Mutations in a minibinder against a Janthinobacterium AAA family ATPase

The starting design was a helical minibinder of 92 residues, modelled against an AAA family ATPase from Janthinobacterium. All structures and outcomes described here were computed, not measured.

Target sequence: MKSIFLNGTVGVGKSTIAEHLGACLAARSTPHAVIDLDSIRQYWPASARDPFNLEIELLNLAALAANFERAGAQYLVIAGVIESVNSAARYRAALRGKSLFICRLMAPSEVILRRLQVRHQNDSKALQWHLQRSLELDLILRDANVDDTVIECAGSSPHEIAETVFSVVGCATGTALPANNQIRFS

Starting binder sequence: MKEKKKAYKKIRKEARREAKRLKRMLKRFDKNGKNSDKGQKKYLKKVEKALEEIRSEMIKNGLSKKERREIMKEFFKELAGFDDKDKRKRDS

Backbone model:
């Protein structure tokens, strides 16, 4: 089983691209699973030692990945955040050292603003918090240098972005095609 | 080095001052009823410019990743006026 980790800041569209990547794989009759990490860490109350439920998330990811592999999944698509080398190592361990390709999605802050405006209609405090968190996390991800590739999403449909992710993963995993590192979205 | 600590404290102080300036600019937009799309884009561009200038200065002075994260965390705390106690909203 080969894992594709869609990394990126708040509001970049990770979950949407993950869904479209699943659709791309389904169109190719390729057995796969899709996991949004935010959905597998929703435990209450969070402990003081683990305020974001990372330990529960990693346990659940390991169990789910093992179950999906046993079911015959060839790809595992993961939407989430890897913000450090230590965090990347923990995700690799949860996947039992199986193949993990980390793809960071980027979008112009104006595009992110529009997505957050739609998401947080009539809640200006939530909008400002998520926008500022998006800017902060983007800087953290730029410094982390944990991504195998970076994809600029500006001007492309979710379908086009998902197809590009799949193409880049194919080139990186030993497809004999020449890699073109100039991945553009218009 | 003690020179790096002096640069850290100076940049930290400048970052907080810049965040306060930008926060006041946002409040003036809200007070005037200018929560227009154009006003938000202008504000966002000014925030991004300030962030890149602060980040460039931190890298130039050799601040560690941990030091840079701390300065940026304080910048955003000042800019938003949000307390870190609102951690549950960070998961969405």
């Amino acid at each position: 089983m080969k894992s594709i980790f869609l990394n990126g800041t708040v509001g970049v569209g990770k979950s949407t691209i993950a869904e479209h990547l699943g659709a791309c794989l389904a169109a190719r009759s390729t057995p796969h699973a899709v996991i949004d990490l935010d959905s597998i860490r929703q435990y209450w109350p969070a402990s003081a030692r683990d305020p974001f439920n990372l330990e529960i998330e990693l346990l659940n990811l390991a169990a789910l990945a093992a179950n999906f592999e046993r079911a015959g999944a060839q790809y595992l698509v993961i939407a989430g955040v890897i913000e450090s080398v230590n965090s990347a190592a923990r995700y690799r361990a949860a996947l039992r050292g199986k193949s993990l390709f980390i793809c960071r999605l980027m979008a112009p802050s104006e595009v992110i603003l529009r997505r957050l405006q739609v998401r947080h209609q009539n809640d200006s405090k939530a909008l400002q918090w998520h926008l500022q968190r998006s800017l902060e996390l983007d800087l953290i991800l730029r410094d982390a240098n944990v991504d195998d590739t970076v994809i600029e999403c500006a001007g492309s449909s979710p379908h086009e972005i998902a197809e590009t992710v799949f193409s880049v993963v194919g080139c990186a995993t030993g497809t004999a095609l020449p890699a073109n590192n100039q991945i553009r979205f218009s | 080095m003690k020179e790096k600590k002096k640069a850290y404290k100076k940049i930290r102080k400048e970052a907080r001052r810049e965040a306060k300036r930008l926060k006041r600019m946002l409040k003036r937009f809200d007070k005037n009823g200018k929560n227009s799309d154009k006003g938000q884009k202008k504000y966002l561009k000014k925030v991004e410019k300030a962030l890149e200038e602060i980040r460039s200065e931190m890298i130039k002075n050799g601040l560690s990743k941990k030091e840079r994260r701390e300065i940026m965390k304080e910048f955003f705390k000042e800019l938003a006026g949000f307390d870190d106690k609102d951690k549950r909203k960070r998961d969405s």

The binder lay mainly on helical parts of the target. From binder helix 2, L44 rested on target S109, L113, L131 and L135, and L51 on target L139. From helix 3, M72 met target L139, and F76 covered target Q132, L135 and E136. Binder E52 formed a salt bridge with target R142, as did binder R55 and R68 with target D143. Farther along, binder F82 and K89 leaned on target W129. Each trial mutated the best binder so far, called the reference, which was initially the starting design.

Trial 1. In short, D37E, L44F, R90Y and D91R together were predicted to improve binding. In helix 2, F44 filled the same largely hydrophobic site as leucine with a bigger side chain, while position 37 still only grazed target Q117. In helix 4, Y90 settled on target A126, W129 and H130, where arginine had made no lasting contact, and R91 gained a backbone hydrogen bond to target R41. Added aromatic packing was a plausible cause, although no mutation was isolated. All four entered the reference.

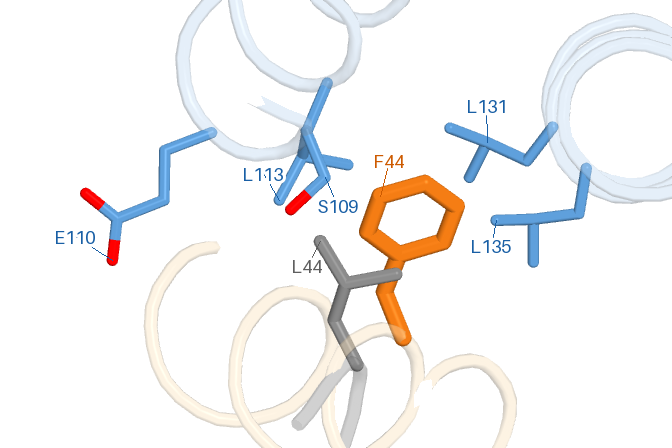
L44F among target S109, E110, L113, L131 and L135, with the old side chain gray, the new one orange and target residues blue. Throughout, dashed lines are the polar contacts of just the one model drawn; the text follows the consensus of the predictions, so the two can differ.

Trial 2. E37L with E48Y was expected to weaken binding. Position 37 remained marginal. In helix 2, Y48 lay against target S109 and L135 but lacked glutamate's hydrogen bond to the serine, and binder F44 also lost contact with that serine. A bulky ring may have suited this spot less than a flexible polar group. The reference was kept.

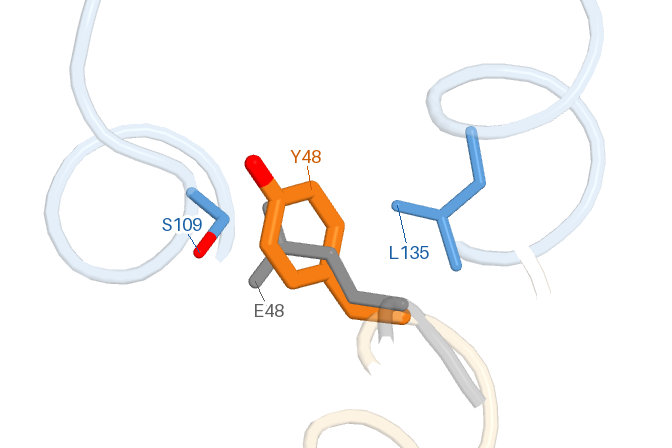
E48Y beside target S109 and L135.

Trial 3. Following E52R, F76W, D86E and R91E, the modelled complex was far less stable. R52 lost the salt bridge to target R142, now a like charge. E91 exchanged a backbone hydrogen bond for packing on target F52 and W129, and E86 gained a salt bridge to target K125. W76 touched the same residues as phenylalanine. The charge reversals or the larger ring could have been responsible, and none of the mutations was retained.

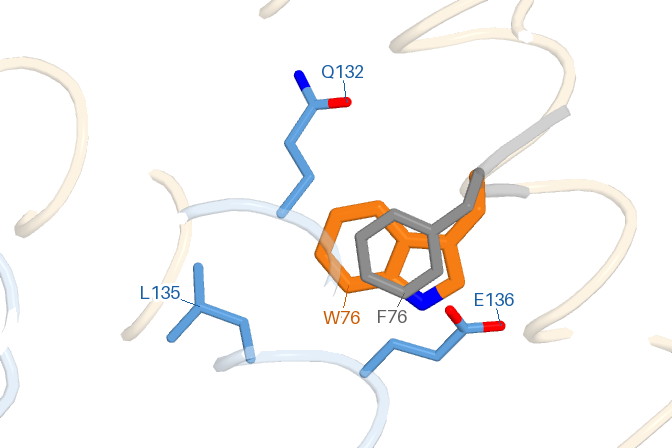
F76W against target Q132, L135 and E136.

Trial 4. For K41M and R68S, the prediction was poorer binding. M41, in helix 2, still lay on target E110 and L113 but could not form lysine's salt bridge to the glutamate. S68, in helix 3, no longer reached target D143. Both mutations removed a positive partner for a target acid, which probably explained the decline. Both were discarded.

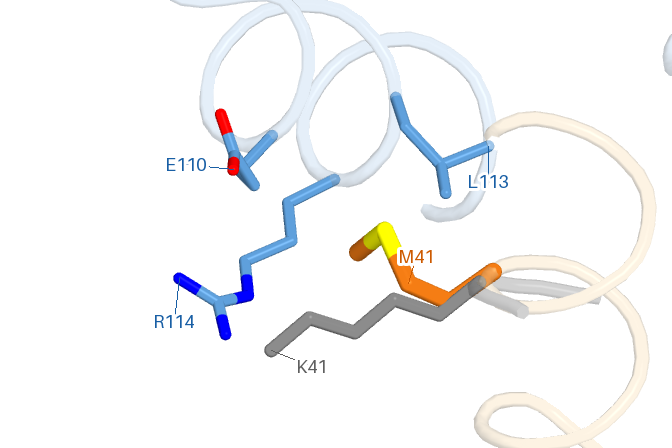
K41M near target E110, L113 and R114.

Trial 5. K73N and S92E were expected to leave binding about the same. Position 73 only brushed target E136 with either side chain. At the binder's C terminus, E92 gained a hydrogen bond to target H130 and a backbone hydrogen bond to target R41, but binder K87 and R88 lost packing on a target loop. These changes may have cancelled, and the reference stood.

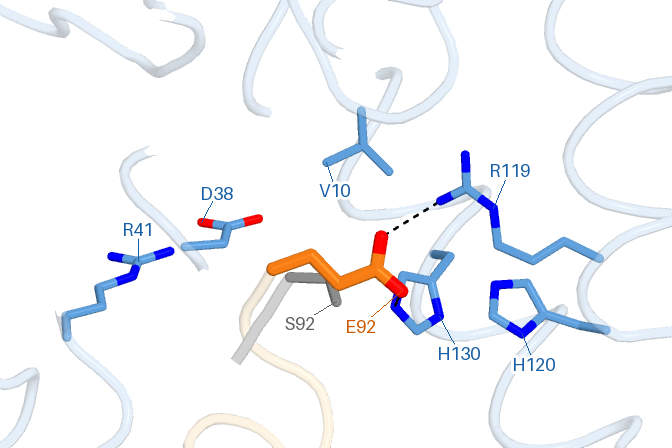
S92E with target V10, D38, R41, R119, H120 and H130.

Trial 6. Following E52I and D86E, the predicted complex was about equally stable. I52 gave up the salt bridge to target R142 but also removed a negative charge from beside target D138. E86, longer than aspartate, formed a salt bridge with target K125. The bridge at position 52 therefore seemed dispensable, or at least replaceable. Neither mutation was adopted.

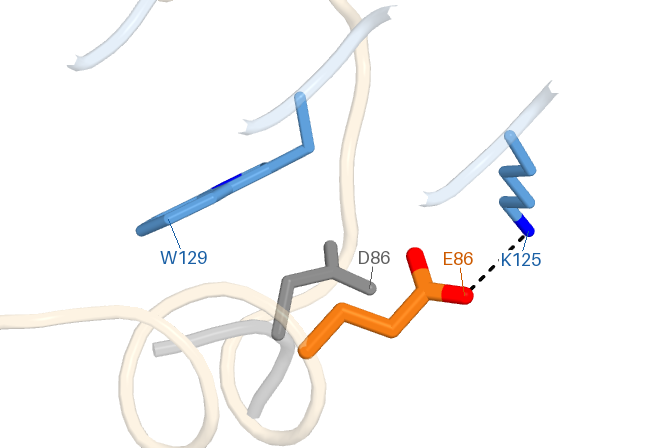
D86E beside target K125 and W129.

Trial 7. Taken together, E48Q, R55H, R69L and S92G produced little predicted change. Q48 preserved the hydrogen bond to target S109, suggesting that this position did not need a charge. H55 replaced a salt bridge to target D143 with a hydrogen bond and avoided arginine's proximity to target R142. L69 lost a salt bridge to target E83 but stayed on target I140, and G92 remained peripheral. The reference was unchanged.

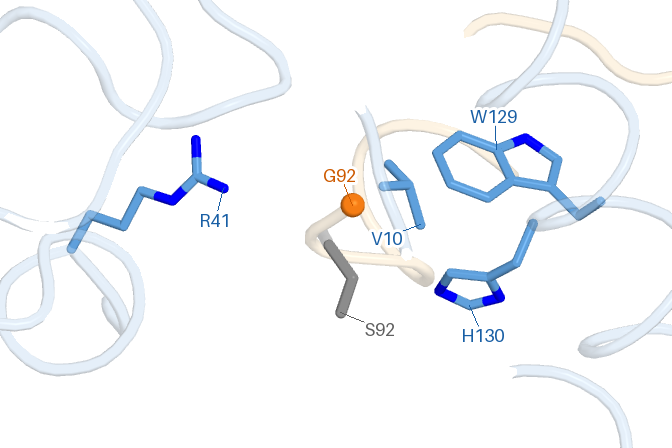
S92G near target V10, R41, W129 and H130.

Trial 8. K45T, R68H, F82R and R91D were expected to reduce affinity. T45 and H68 lost salt bridges to target E110 and D143, respectively. In the binder loop before helix 4, R82 abandoned phenylalanine's packing on target K125, Q128, W129 and Q132. D91 paired with target R133 but sat near the like charge of target E83. The binder also shifted on the target, further obscuring individual effects. The set was dropped.

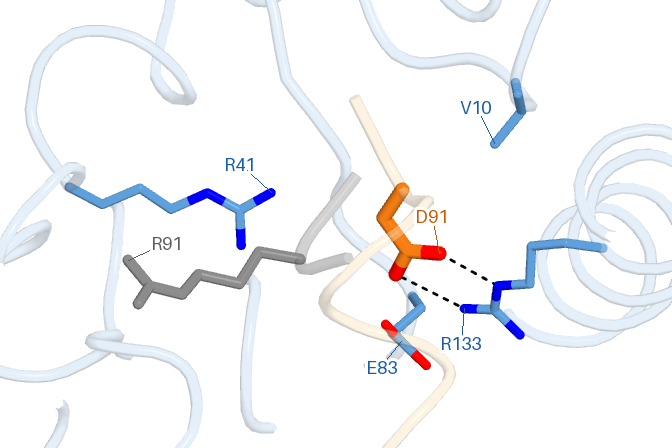
R91D with target V10, R41, E83 and R133, the old binder laid onto the new pose.

Trial 9. Following F44M, R68Y, R88F and Y90E, the computed complex was much less stable. M44 kept the same neighbours, but Y68 lost the salt bridge to target D143. The pose shifted: F88 left target A46, A48 and P51 for the site that Y90 had held, while E90 bonded to target R119 and H130. Putting another ring on target W129 apparently did not offset the other changes. None was carried forward.

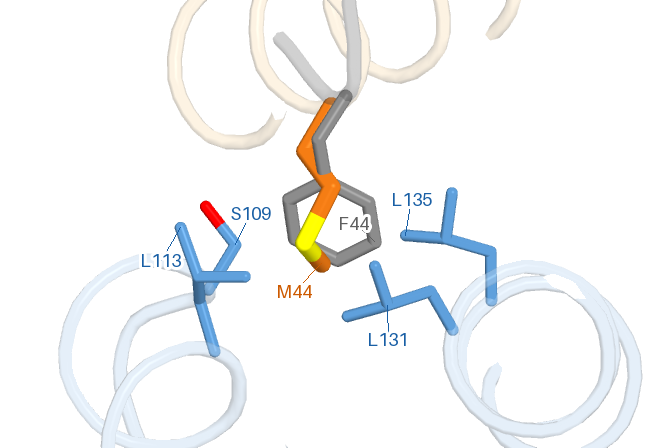
F44M among target S109, L113, L131 and L135.

Trial 10. The prediction for R68K with F82M was weaker binding. K68 maintained the salt bridge to target D143, whereas M82 retained only target W129 from phenylalanine's broad footprint. Binder R91 also traded its backbone hydrogen bond for packing on target F52. The reduced coverage at position 82 offered the clearest explanation, although lysine may have been an imperfect substitute for arginine. The reference stayed.

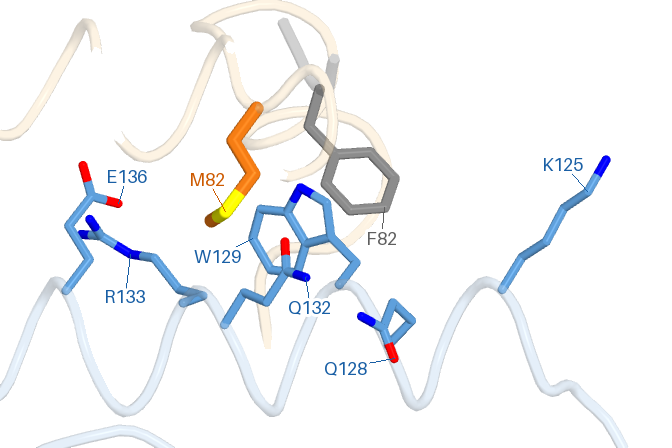
F82M with target K125, Q128, W129, Q132, R133 and E136.

Trial 11. R69H and A80H, both in helix 3, were expected to have little net effect. H69 exchanged arginine's contacts with target E83 and I140 for a hydrogen bond to target D143, whose backbone lost its bond to binder K65. H80 reached target Q132, which alanine had scarcely met. Position 69 again appeared tolerant, and the pair was not kept.

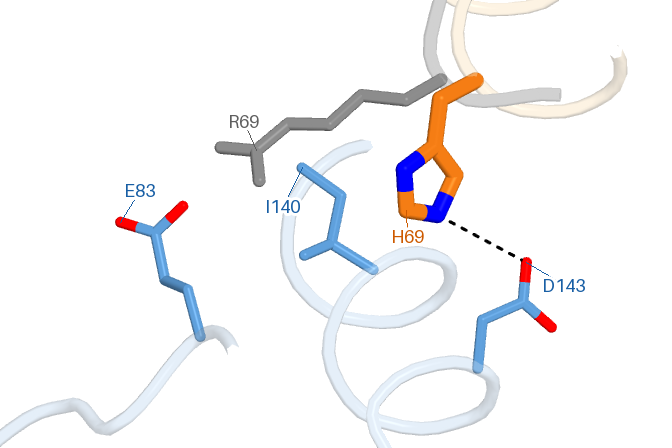
R69H near target E83, I140 and D143.

Trial 12. Following F76I and Y90L, the modelled complex was markedly less stable. I76 still met target Q132 and E136 but lost target L135. L90 remained on target W129 and H130 and added a backbone hydrogen bond to the latter, but lost target A126. Both replacements were hydrophobic, so ring size and shape probably mattered at one or both sites. The reference was retained.

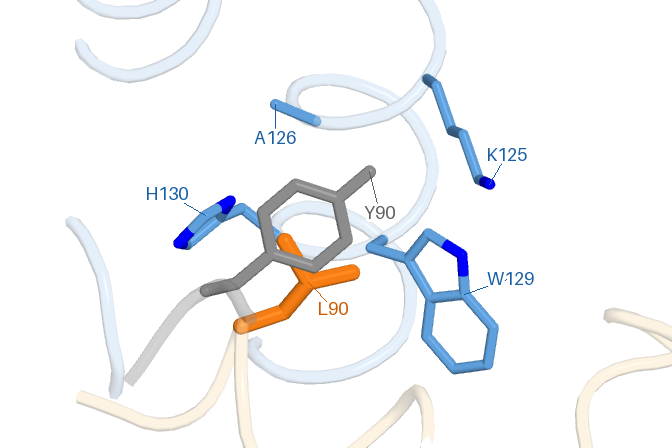
Y90L against target K125, A126, W129 and H130.

Trial 13. In short, F44V with R55D was predicted to bind less well. The small V44 reached target L113 and L131 but not S109 or L135, and binder E48 and L51 also came away from that leucine. D55 made no lasting contact, forfeiting the salt bridge to target D143. An underfilled hydrophobic site and the missing charge pair could both have contributed. Neither mutation was kept.

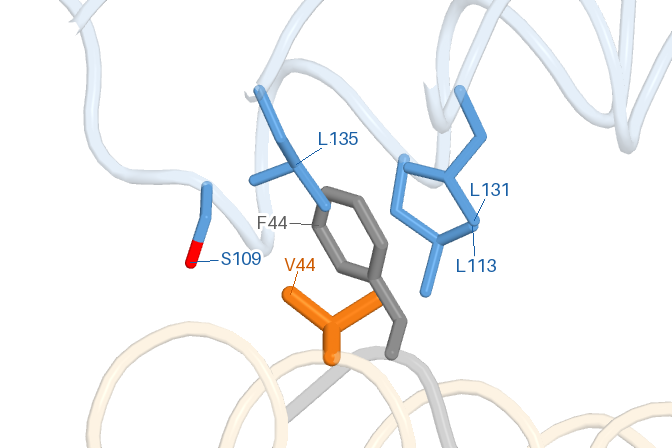
F44V among target S109, L113, L131 and L135.

Trial 14. R55S and Y90I were expected to lower affinity. S55 no longer engaged target R142 or D143, and binder E52 lost its salt bridge as well. Of tyrosine's partners, I90 kept only target W129. The result again fitted a preference for a broad ring at position 90, though position 55 could have shared the cost. Both were set aside.

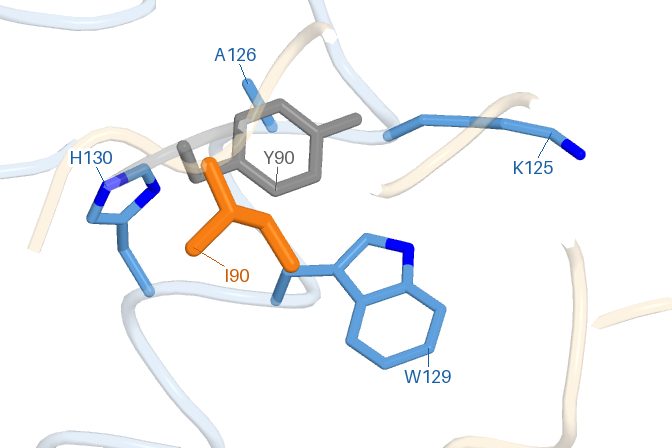
Y90I against target K125, A126, W129 and H130.

Trial 15. Following K45F and M72I, the predicted complex was more stable. F45 surrendered the salt bridge to target E110 but spread across target S109, E110 and L113, next to binder F44. In helix 3, I72 rested on target L139 as methionine had. Wider packing in helix 2 plausibly outweighed the lost charge pair, although a better fit of isoleucine could not be excluded. Both mutations joined the reference.

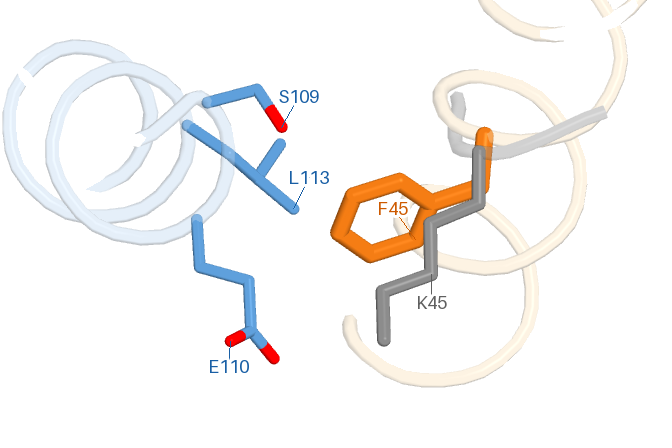
K45F against target S109, E110 and L113.

Trial 16. For L79I and D83L, the prediction was essentially unchanged binding. I79 loosened the helix 3 contact with target Q132, and loop position 83 stayed clear of the target. Binder F82 lost some packing and binder D86 lost a salt bridge to target K125, while binder S92 gained backbone hydrogen bonds to target K14 and D38. These shifts may have balanced, and the reference was kept.

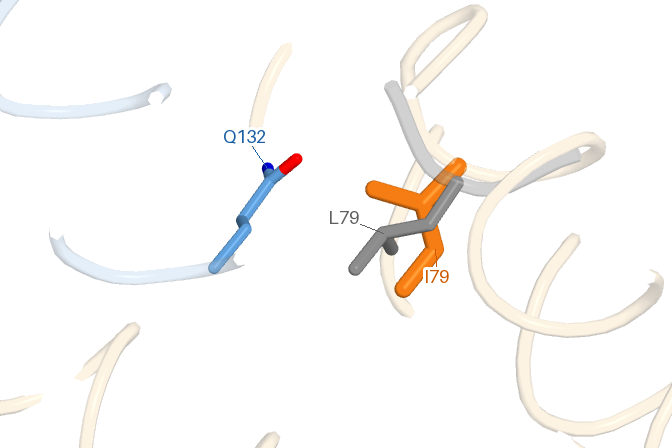
L79I beside target Q132.

Trial 17. R21K and S92D were expected to make little difference. Position 21, in helix 1, had no lasting target contact in either form, and D92 made only glancing ones. Binder R88 lost its hold on target A46 without evident cost. The mutations probably lay too far toward the margins to matter, and neither was adopted.

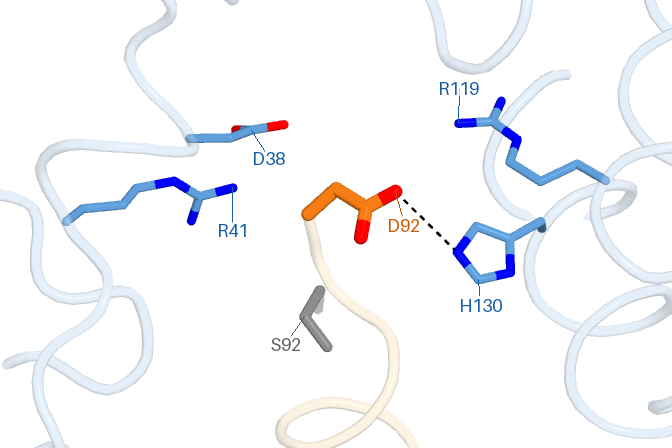
S92D near target D38, R41, R119 and H130, the old binder laid onto the new pose.

Trial 18. Following Y43H, K65N, R69T and R88I, the modelled complex was about as stable as the reference. Position 43 remained marginal, and N65 preserved the hydrogen bond to the backbone of target D143. T69 lost the salt bridge to target E83 and most contact with target I140. I88 kept its packing on target A46 and P51 without arginine's hydrogen bond. These positive charges seemed dispensable, and the reference stood.

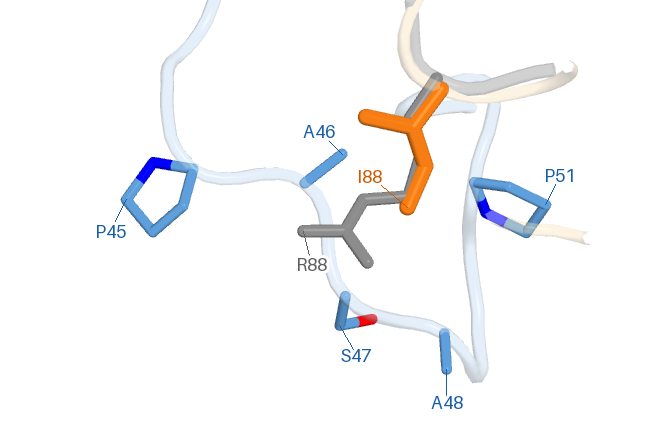
R88I beside target P45, A46, S47, A48 and P51.

The best design overall came from trial 15 and carried D37E, L44F, K45F, M72I, R90Y and D91R. It was predicted to bind better than the starting design, with a confidently modelled interface.

Final binder sequence: MKEKKKAYKKIRKEARREAKRLKRMLKRFDKNGKNSEKGQKKYFFKVEKALEEIRSEMIKNGLSKKERREIIKEFFKELAGFDDKDKRKYRS

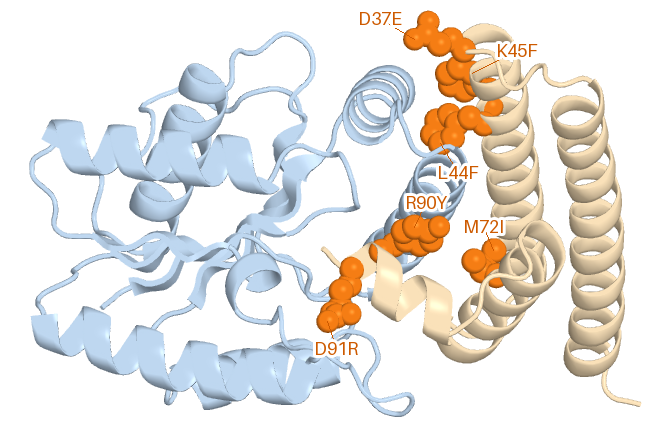
The final complex, with the target pale blue, the binder pale orange and side chains that differ from the start as orange spheres.

The predictions favored broad aromatic packing along the target's helices, with the caveat that mutations were always tested in groups. Binder F44 and F45 covered the patch around target L113, F76 lay on target Q132, L135 and E136, and F82 and Y90 both met target W129. Aliphatic side chains at binder positions 51 and 72 suited target L139. Around this core, the favored designs had a hydrogen-bonding side chain at binder position 48 for target S109, lysine at 41 for target E110, and arginine at 68 with arginine or histidine at 55 for target D143. Binder positions 69 and 92 tolerated varied chemistry.

The predictions argued against replacing the rings at binder positions 44, 76, 82 and 90 with non-aromatic residues, and against shortening 55 or 68 until they missed target D143. Extra bulk was not a general remedy, since tyrosine at 48 and tryptophan at 76 both appeared in designs predicted to bind less well.